Changing a minibinder against Hfq

The target is the RNA-binding protein Hfq from Armatimonadota: MNKSPLNLQDMFLNQVRKENIGVTIYLIGGVQLRGHVRGFDAFTILLESVGKPTQLVYKHAVTSIVPARPVPNFYSEVHRELSGEKLEREQQPASTTTSQS

The starting design is a 64-residue minibinder: SEEEVIYMLAQRVEKLASKIKGEDSVLKKRIEFYEKNSDSFTEEEYFFKLVWLVDYLEEFLANQ

Modelled complex:
Amino acid sequence: MNKSPLNLQDMFLNQVRKENIGVTIYLIGGVQLRGHVRGFDAFTILLESVGKPTQLVYKHAVTSIVPARPVPNFYSEVHRELSGEKLEREQQPASTTTSQS
Amino acid sequence: SEEEVIYMLAQRVEKLASKIKGEDSVLKKRIEFYEKNSDSFTEEEYFFKLVWLVDYLEEFLANQ
């Protein structure tokens, strides 16, 4: 989206949104919100909950977000990001693709 | 493995925390509290706390 290169939060949010996986959002002060992520940007998350209007949740108020069921391949994706394999590939392909469009 | 990824996240958090300016940083103490109380979380809960914390620390340090 519009954040710095490594953003595990946005990776997680995008996957739970696309796969319609429910989440629990933990806020500062111990408040918990449950629902589905409908969208997000650099500062906010749109959370839809059963029987409630869609809520706008500010990222700075969040302490953690936990999925209601396993997110496929997310551990593998995090492993890849932490080991830097993605950055290495991006640098290498750019060098290999001399014929830029 | 899940255990390996959690270990890698924890190491990254520790490395980032060492870059926080200030001897008695509230943020450093918060990180230590999570570590000391890790047995009260499930492995999955701890994992997602670390995921959120890593990004928070990187953003914090970038603005420090």

Every structure and outcome here comes from computer prediction of the complex and assessment of its interface, not from measurement.

The binder's first helix lies against target Tyr75, Val78, His79 and Leu82. Its third helix covers target Leu8, Gln9, Phe12 and Phe74 and the strand around Ser64. Each mutant is made from the working design, meaning the best so far, and every changed residue belongs to the binder.

Leu9 touches target Val78 and Leu82, Phe48 sits against target Phe12, Pro67 and Phe74, and Lys49 grazes target Ser64. What does Leu9Glu + Phe48Met + Lys49Asn do to affinity? It sharply reduces predicted affinity, and the starting design stays. The binder can no longer be placed reliably. A charge against hydrophobic side chains and the loss of an aromatic ring are both plausible causes.

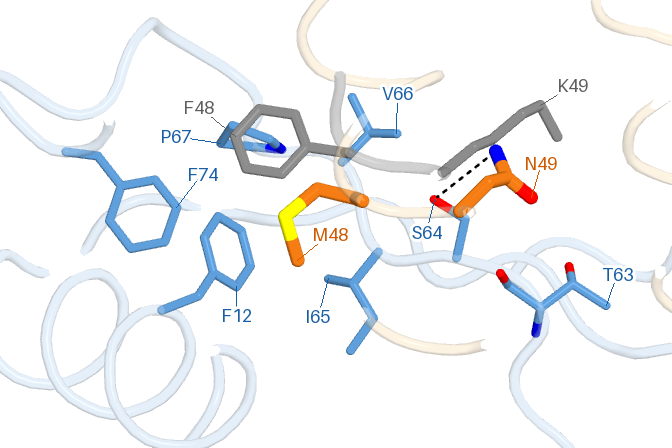
Phe48Met + Lys49Asn near target Phe12, Ser64, Pro67 and Phe74, with old side chains gray, new ones orange and target residues blue. These views use one predicted model apiece and draw its polar contacts as dashes; the text counts only contacts that most of the models share.

Trp52 lies against target Gln9 and Val62 through Ile65 and hydrogen-bonds to the Val62 backbone, while Lys49 only brushes target Ser64. Does Lys49Gln + Trp52Phe outperform the working design? No, they are predicted to perform alike, and neither change is kept. Phe52 loses the Val62 bond but contacts target Gln9, Phe12, Ser64 and Ile65, while Gln49 gains packing and a backbone hydrogen bond with target Ser64. Gains and losses may cancel.

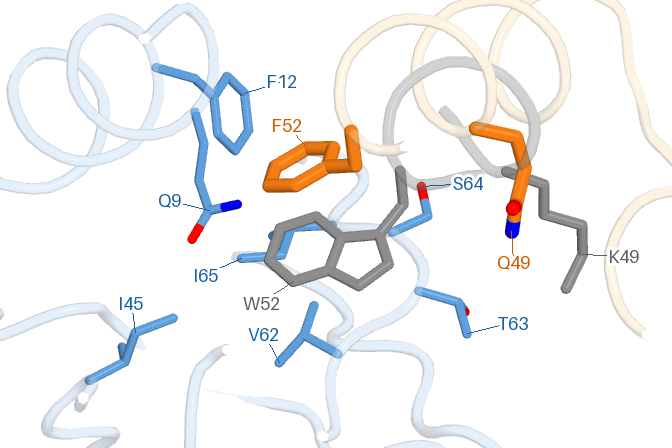
Lys49Gln + Trp52Phe near target Gln9, Phe12, Val62 and Ser64.

Arg30, in the second helix, has no steady partner, Phe48 meets target Phe12, Pro67 and Phe74, and Lys49 skims target Ser64. Is binding tighter, looser or the same with Arg30Lys + Phe48Tyr + Lys49Leu? Predicted binding is tighter, and this becomes the working design. Lys30 hydrogen-bonds to the target's Val62 backbone, Tyr48 keeps the same neighbors, and Leu49 settles against target Ser64 with a backbone hydrogen bond. Binder Ile6, Lys29 and Phe33 also reach target Tyr75, Ile28 and Tyr26, respectively. The broader interface probably helps, though no single change can be credited.

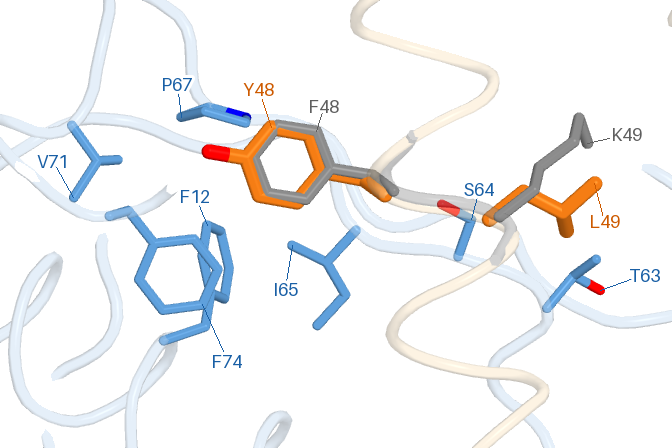
Phe48Tyr + Lys49Leu near target Phe12, Ser64, Pro67 and Phe74.

Glu2 rests on target Tyr75, Leu9 on target Val78 and Leu82, and Glu45 on target Val66. Is Glu2Leu + Leu9Phe + Glu45Lys a gain, a loss or a wash? A large predicted loss. No dependable arrangement of the complex emerges. Phenylalanine may be too bulky at position 9, though the charge reversal at 45 could also matter.

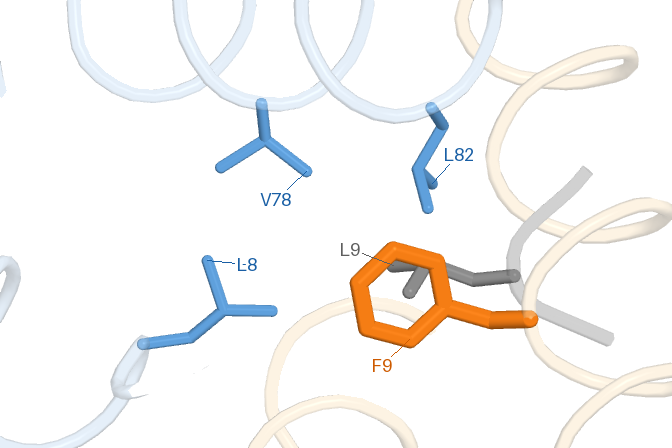
Leu9Phe near target Leu8, Val78 and Leu82.

Would Glu2Phe + Leu9Gln + Phe33Tyr tighten or loosen the grip, given that Glu2 touches target Tyr75, Leu9 target Val78 and Leu82, and Phe33 target Tyr26 and Thr63? It is predicted to loosen it greatly. The binder's position becomes uncertain, perhaps because polar glutamine is a poor substitute for leucine on a hydrophobic patch.

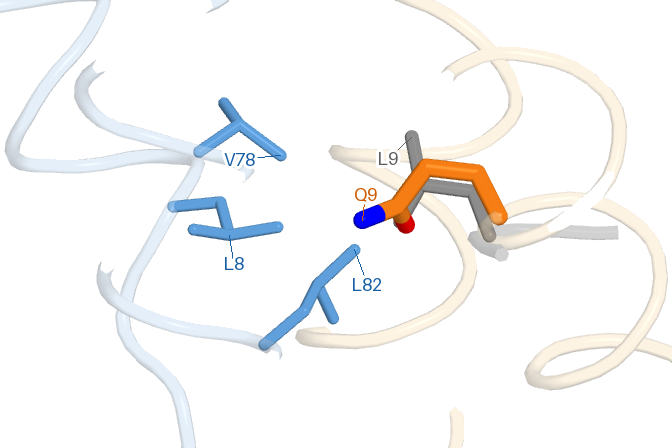
Leu9Gln, overlaid on the earlier design's pose, near target Leu8, Val78 and Leu82.

Val5 nestles among target Tyr75, Val78 and His79, and Ile6 also meets that tyrosine. How would a binder differing only by Val5Met + Ile6Leu compare? Its predicted affinity is lower. Met5 keeps its partners, but Leu6 has no steady contact and binder Met8 leaves target His79. Longer methionine may nudge the first helix out of place, outweighing new contacts elsewhere with target Ile28 and Phe74.

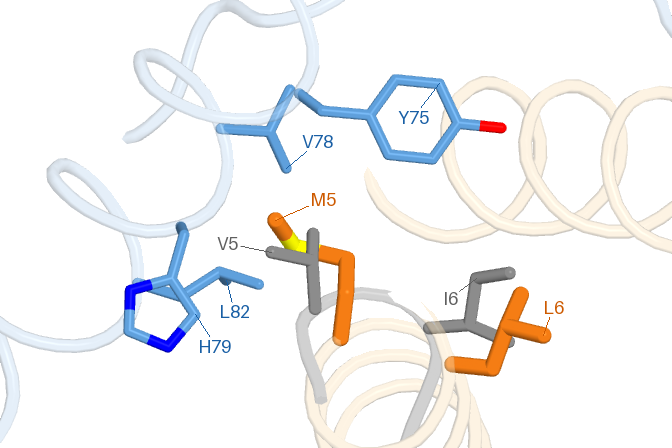
Val5Met + Ile6Leu near target Tyr75, Val78, His79 and Leu82.

Glu2 contacts target Tyr75, and Tyr56, in the third helix, leans on target His60. What does Glu2Asp + Tyr56Asp do to affinity? It greatly raises predicted affinity, and both changes are carried forward. Asp2 stays on target Tyr75, while Asp56 hydrogen-bonds to target Gln9. Binder Lys30, Val51 and Trp52 add contacts with target Ile28, Phe74 and Lys59, respectively. A short carboxylate suits the glutamine amide and may let the helix sit closer, although the two changes are not tested separately.

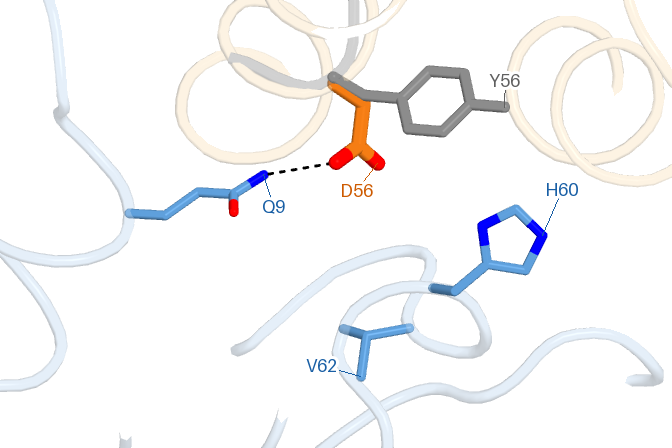
Tyr56Asp near target Gln9, His60 and Val62.

Phe47 covers target Phe74, Tyr75 and Val78. Trp52 now fills a pocket that includes target Gln9, Leu13, Ile45, Lys59 and Val62, while Glu59 has no regular partner. Does Phe47Val + Trp52Gln + Glu59Leu outperform the working design? No, it is predicted to underperform badly. The modelled complex is unreliable, probably because removing both aromatic side chains strips away much of the buried surface.

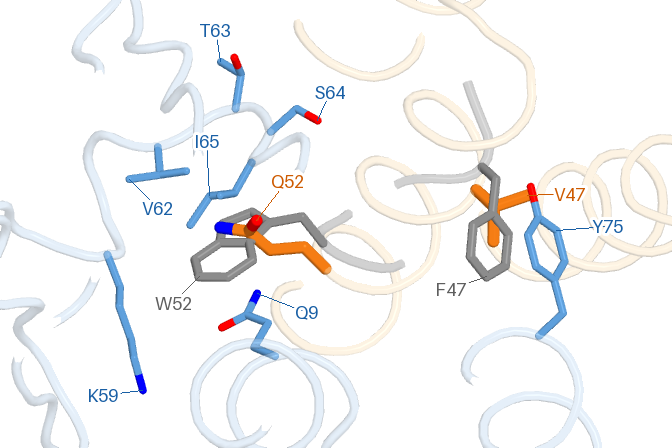
Phe47Val + Trp52Gln, overlaid on the earlier design's pose, near target Gln9, Val62, Ile65 and Tyr75.

Asp2 touches target Tyr75, Glu43 just reaches the same ring, and Met8 lies across target His79 and Leu82. What is the verdict on Asp2Tyr + Met8Leu + Glu43Phe: tighter, looser or the same? Predicted binding is looser. Tyr2 stays on target Tyr75, but Leu8 only grazes its partners, Phe43 has none, and binder Ile6 loses its contact. Branched leucine may lack methionine's flexible reach.

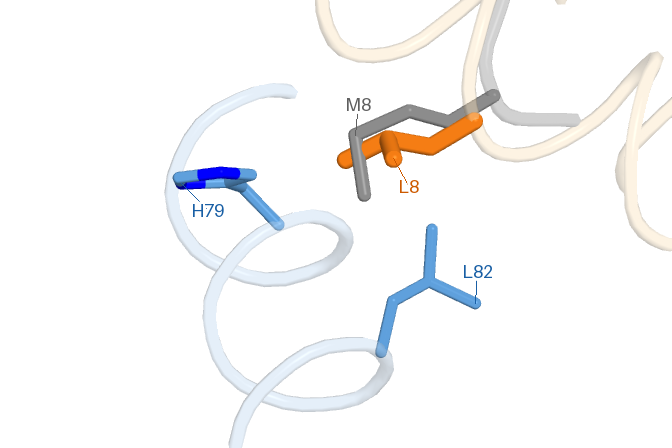
Met8Leu near target His79 and Leu82.

Phe41, in a loop, brushes target Tyr26, and Glu45 rests on target Val66. Is Phe41Tyr + Glu45Tyr a gain, a loss or a wash? A predicted loss. Tyr45 retains the Val66 contact, Tyr41 makes no lasting contact, and binder Val5 slips off target Tyr75. These small shifts do not clearly explain the result.

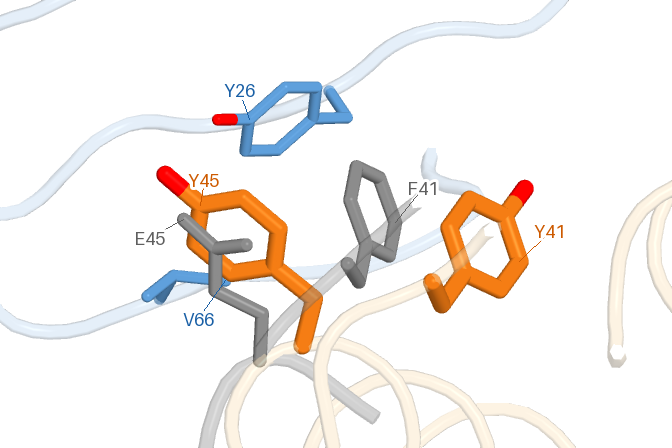
Phe41Tyr + Glu45Tyr near target Tyr26 and Val66.

Leu9 sits on target Val78 and Leu82, Glu44 skims target Pro70 and Tyr75, and Glu45 meets target Val66. Would Leu9Lys + Glu44Ile + Glu45Asp tighten or loosen the grip? The computed grip is far looser. The binder finds no convincing placement. A likely contributor is the charge at position 9, since lysine should suit that nonpolar surface no better than glutamate.

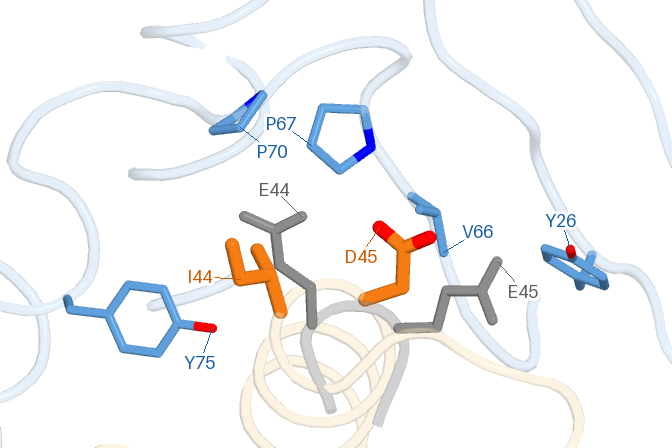
Glu44Ile + Glu45Asp, overlaid on the earlier design's pose, near target Val66, Pro70 and Tyr75.

Ile6 touches target Tyr75, Phe47 spans target Phe74, Tyr75 and Val78, and Glu59 lacks a steady partner. How would a mutant carrying Ile6Glu + Phe47Ile + Glu59Tyr compare? Its expected affinity is lower than the working design's. Glu6 lets go of the target, Ile47 keeps only target Tyr75, and Tyr59 merely brushes target Phe43. Thinner hydrophobic packing around target Tyr75 is the likely cause.

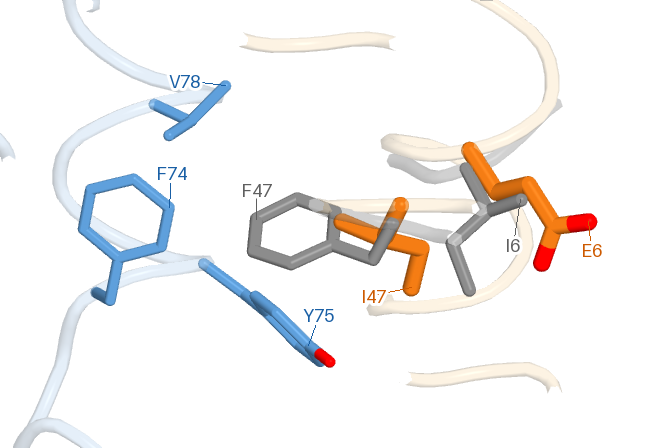
Ile6Glu + Phe47Ile near target Phe74, Tyr75 and Val78.

Val5 and Leu9 line the target helix from Tyr75 to Leu82, while Lys30 touches target Ile28 and hydrogen-bonds to the backbone of target His60 and Val62. What does Val5Asn + Leu9Phe + Lys30Met do to affinity? It greatly reduces predicted affinity. The structure is too uncertain to read contacts from. Methionine cannot make lysine's side-chain hydrogen bonds, and the other changes may spoil the first helix's fit.

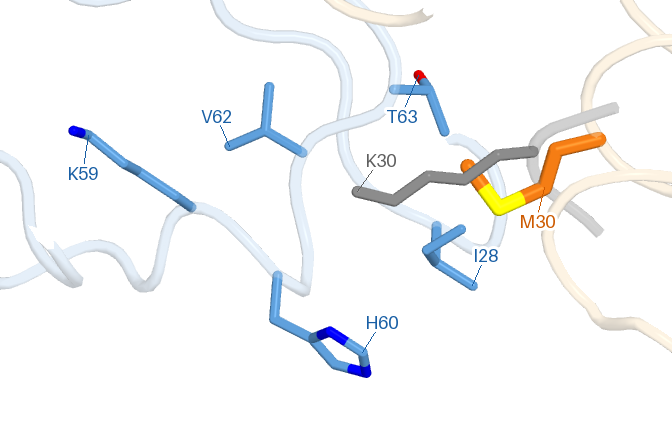
Lys30Met, overlaid on the earlier design's pose, near target Ile28, His60 and Val62.

Tyr48 lies against target Phe12, Pro67 and Phe74, Trp52 occupies its pocket by target Gln9 and Val62, and Ala62 just reaches target Lys3. Does Tyr48Ala + Trp52Gly + Ala62Glu outperform the working design? No, it is predicted to fall far short. No trustworthy model of the complex results. Alanine and glycine probably leave the space of two large rings unfilled, and glycine may also weaken the helix.

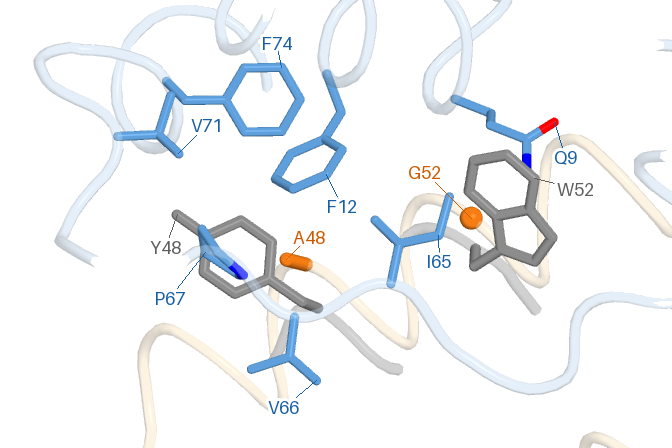
Tyr48Ala + Trp52Gly near target Gln9, Phe12, Pro67 and Phe74.

Asp2 meets target Tyr75, Val5 sits among target Tyr75, Val78 and His79, and Trp52 hydrogen-bonds to target Gln9 and Val62 from its pocket. Is binding tighter, looser or the same with Asp2Trp + Val5Met + Trp52Ser? Modelled binding is much looser. Where the binder sits is left unresolved. Serine seems too small and polar to stand in for tryptophan, though the larger residues in the first helix may contribute.

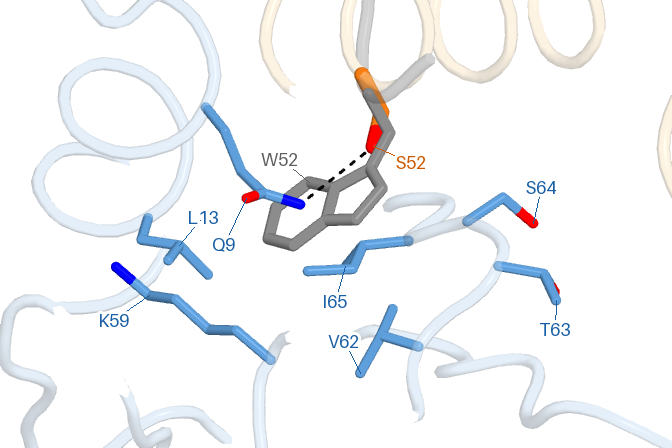
Trp52Ser near target Gln9, Leu13, Val62 and Ile65.

Asp2 and Val5 share target Tyr75, Val5 also reaches target Val78 and His79, and Glu59 makes no consistent contact. Is Asp2Ile + Val5Lys + Glu59Ile a gain, a loss or a wash? A large computed loss. Ile2 stays on target Tyr75 and Ile59 finds target Pro5, but Lys5 keeps only target His79, and binder Ile6 leaves target Tyr75. A long, charged side chain probably cannot settle into valine's largely nonpolar niche.

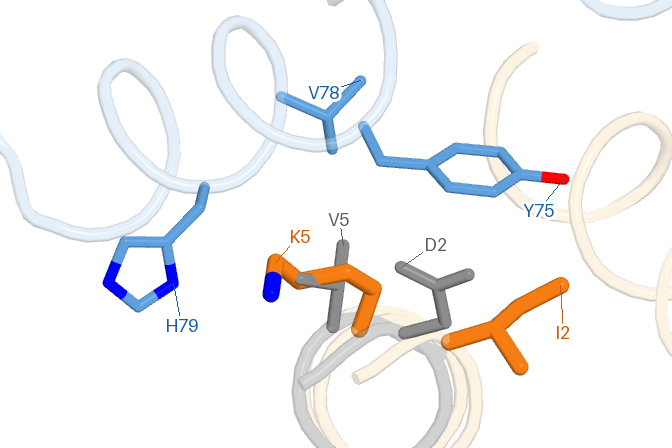
Asp2Ile + Val5Lys near target Tyr75, Val78 and His79.

Ala17 in the first helix, Lys21 in the following loop and Ser25 in the second helix have no regular contact with the target. Would Ala17Ile + Lys21Pro + Ser25Asp tighten or loosen the grip? It is predicted to tighten it, and all three changes are kept. None of the new residues has a steady target partner either, so contacts do not explain the gain. They may stabilize the binder's own fold, with isoleucine adding packing, proline stiffening the loop and aspartate suiting the start of a helix.

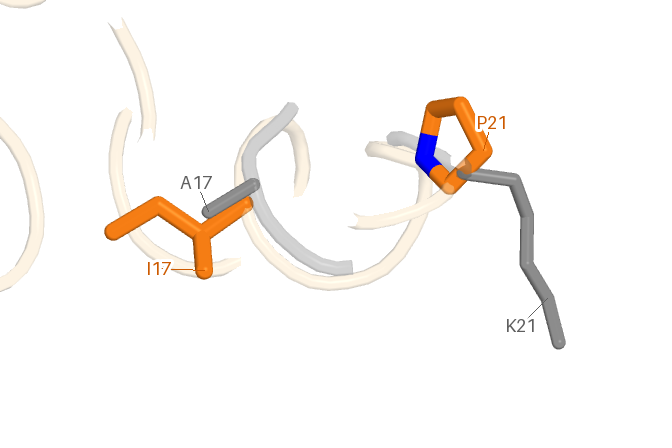
Ala17Ile + Lys21Pro, with no target residue close enough to be drawn.

Phe33 rests on target Tyr26 and Thr63, and Glu58 grazes target Leu6. How would a binder differing only by Phe33Lys + Glu58Ala compare? Its predicted affinity is lower. Lys33 touches and hydrogen-bonds to target Thr63 but leaves target Tyr26, while Ala58 skims target Pro5. Binder Lys30 loses a bond to the target's Lys59 backbone, and binder Glu45 comes off target Val66. The new hydrogen bond apparently does not make up for these losses.

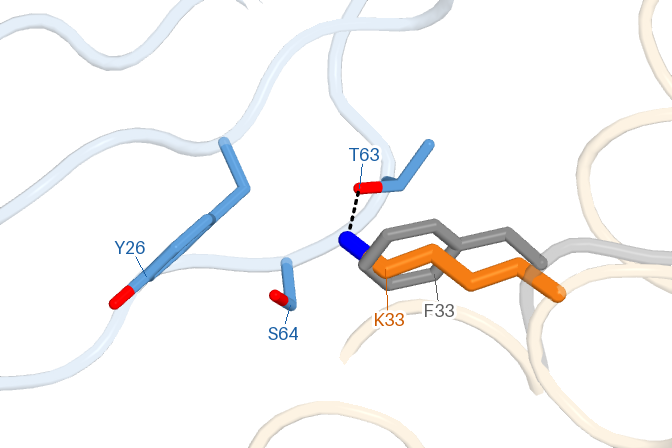
Phe33Lys near target Tyr26, Thr63 and Ser64.

Glu4 brushes target His79, and Glu45 lies on target Val66. What does Glu4Lys + Glu45Tyr do to affinity? It reduces predicted affinity. Lys4 has no lasting partner, and Tyr45 spreads over target Tyr26, Ser64 and Val66. Binder Glu58 gains target Leu6, but binder Phe33 loses target Tyr26. The new ring may compete with Phe33, although the earlier Glu45Tyr mutant also falls short without displacing it, so losing the glutamate may itself matter.

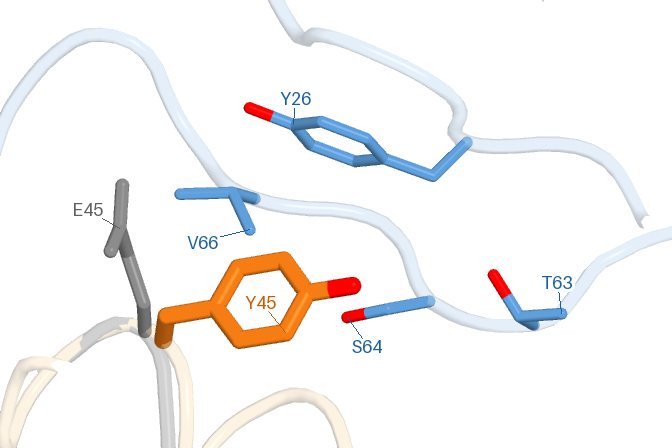
Glu45Tyr near target Tyr26, Thr63, Ser64 and Val66.

The best design overall, predicted to bind far better than the start, carries Glu2Asp + Ala17Ile + Lys21Pro + Ser25Asp + Arg30Lys + Phe48Tyr + Lys49Leu + Tyr56Asp: SDEEVIYMLAQRVEKLISKIPGEDDVLKKKIEFYEKNSDSFTEEEYFYLLVWLVDDLEEFLANQ

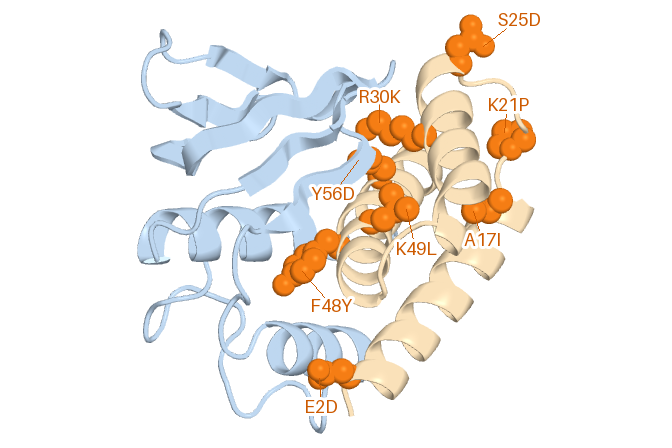
The whole final complex, with the target pale blue, the binder pale orange and side chains that differ from the start as orange spheres.

What does this target want from a binder? Every mutant combines changes, so the preferences at single positions are inferences. The predictions favor an aromatic center on the third helix, with Phe47 and Tyr48 around target Phe74 and Trp52 in the pocket between target Gln9 and Val62 through Ile65. Phenylalanine at 52 is tolerated alongside Lys49Gln, whereas every mutant with glutamine, serine or glycine there fares far worse. Around this center, the predictions favor Leu49 on target Ser64, Glu45 on target Val66, and short acidic residues at 55 and 56 that hydrogen-bond to target Gln9.

On the first helix they favor closely fitted nonpolar side chains, with Val5, Ile6, Met8 and Leu9 running along target Tyr75 to Leu82. Charged, polar or bulkier residues at 5 and 9 look best avoided, and every mutant that replaces Leu9 suffers a large predicted loss. On the second helix they favor a hydrogen-bond donor, Lys30, facing the backbone around target Val62, and an aromatic ring, Phe33, against target Tyr26. They also favor Ile17, Pro21 and Asp25 together, which suggests that the fold supporting the interface matters too.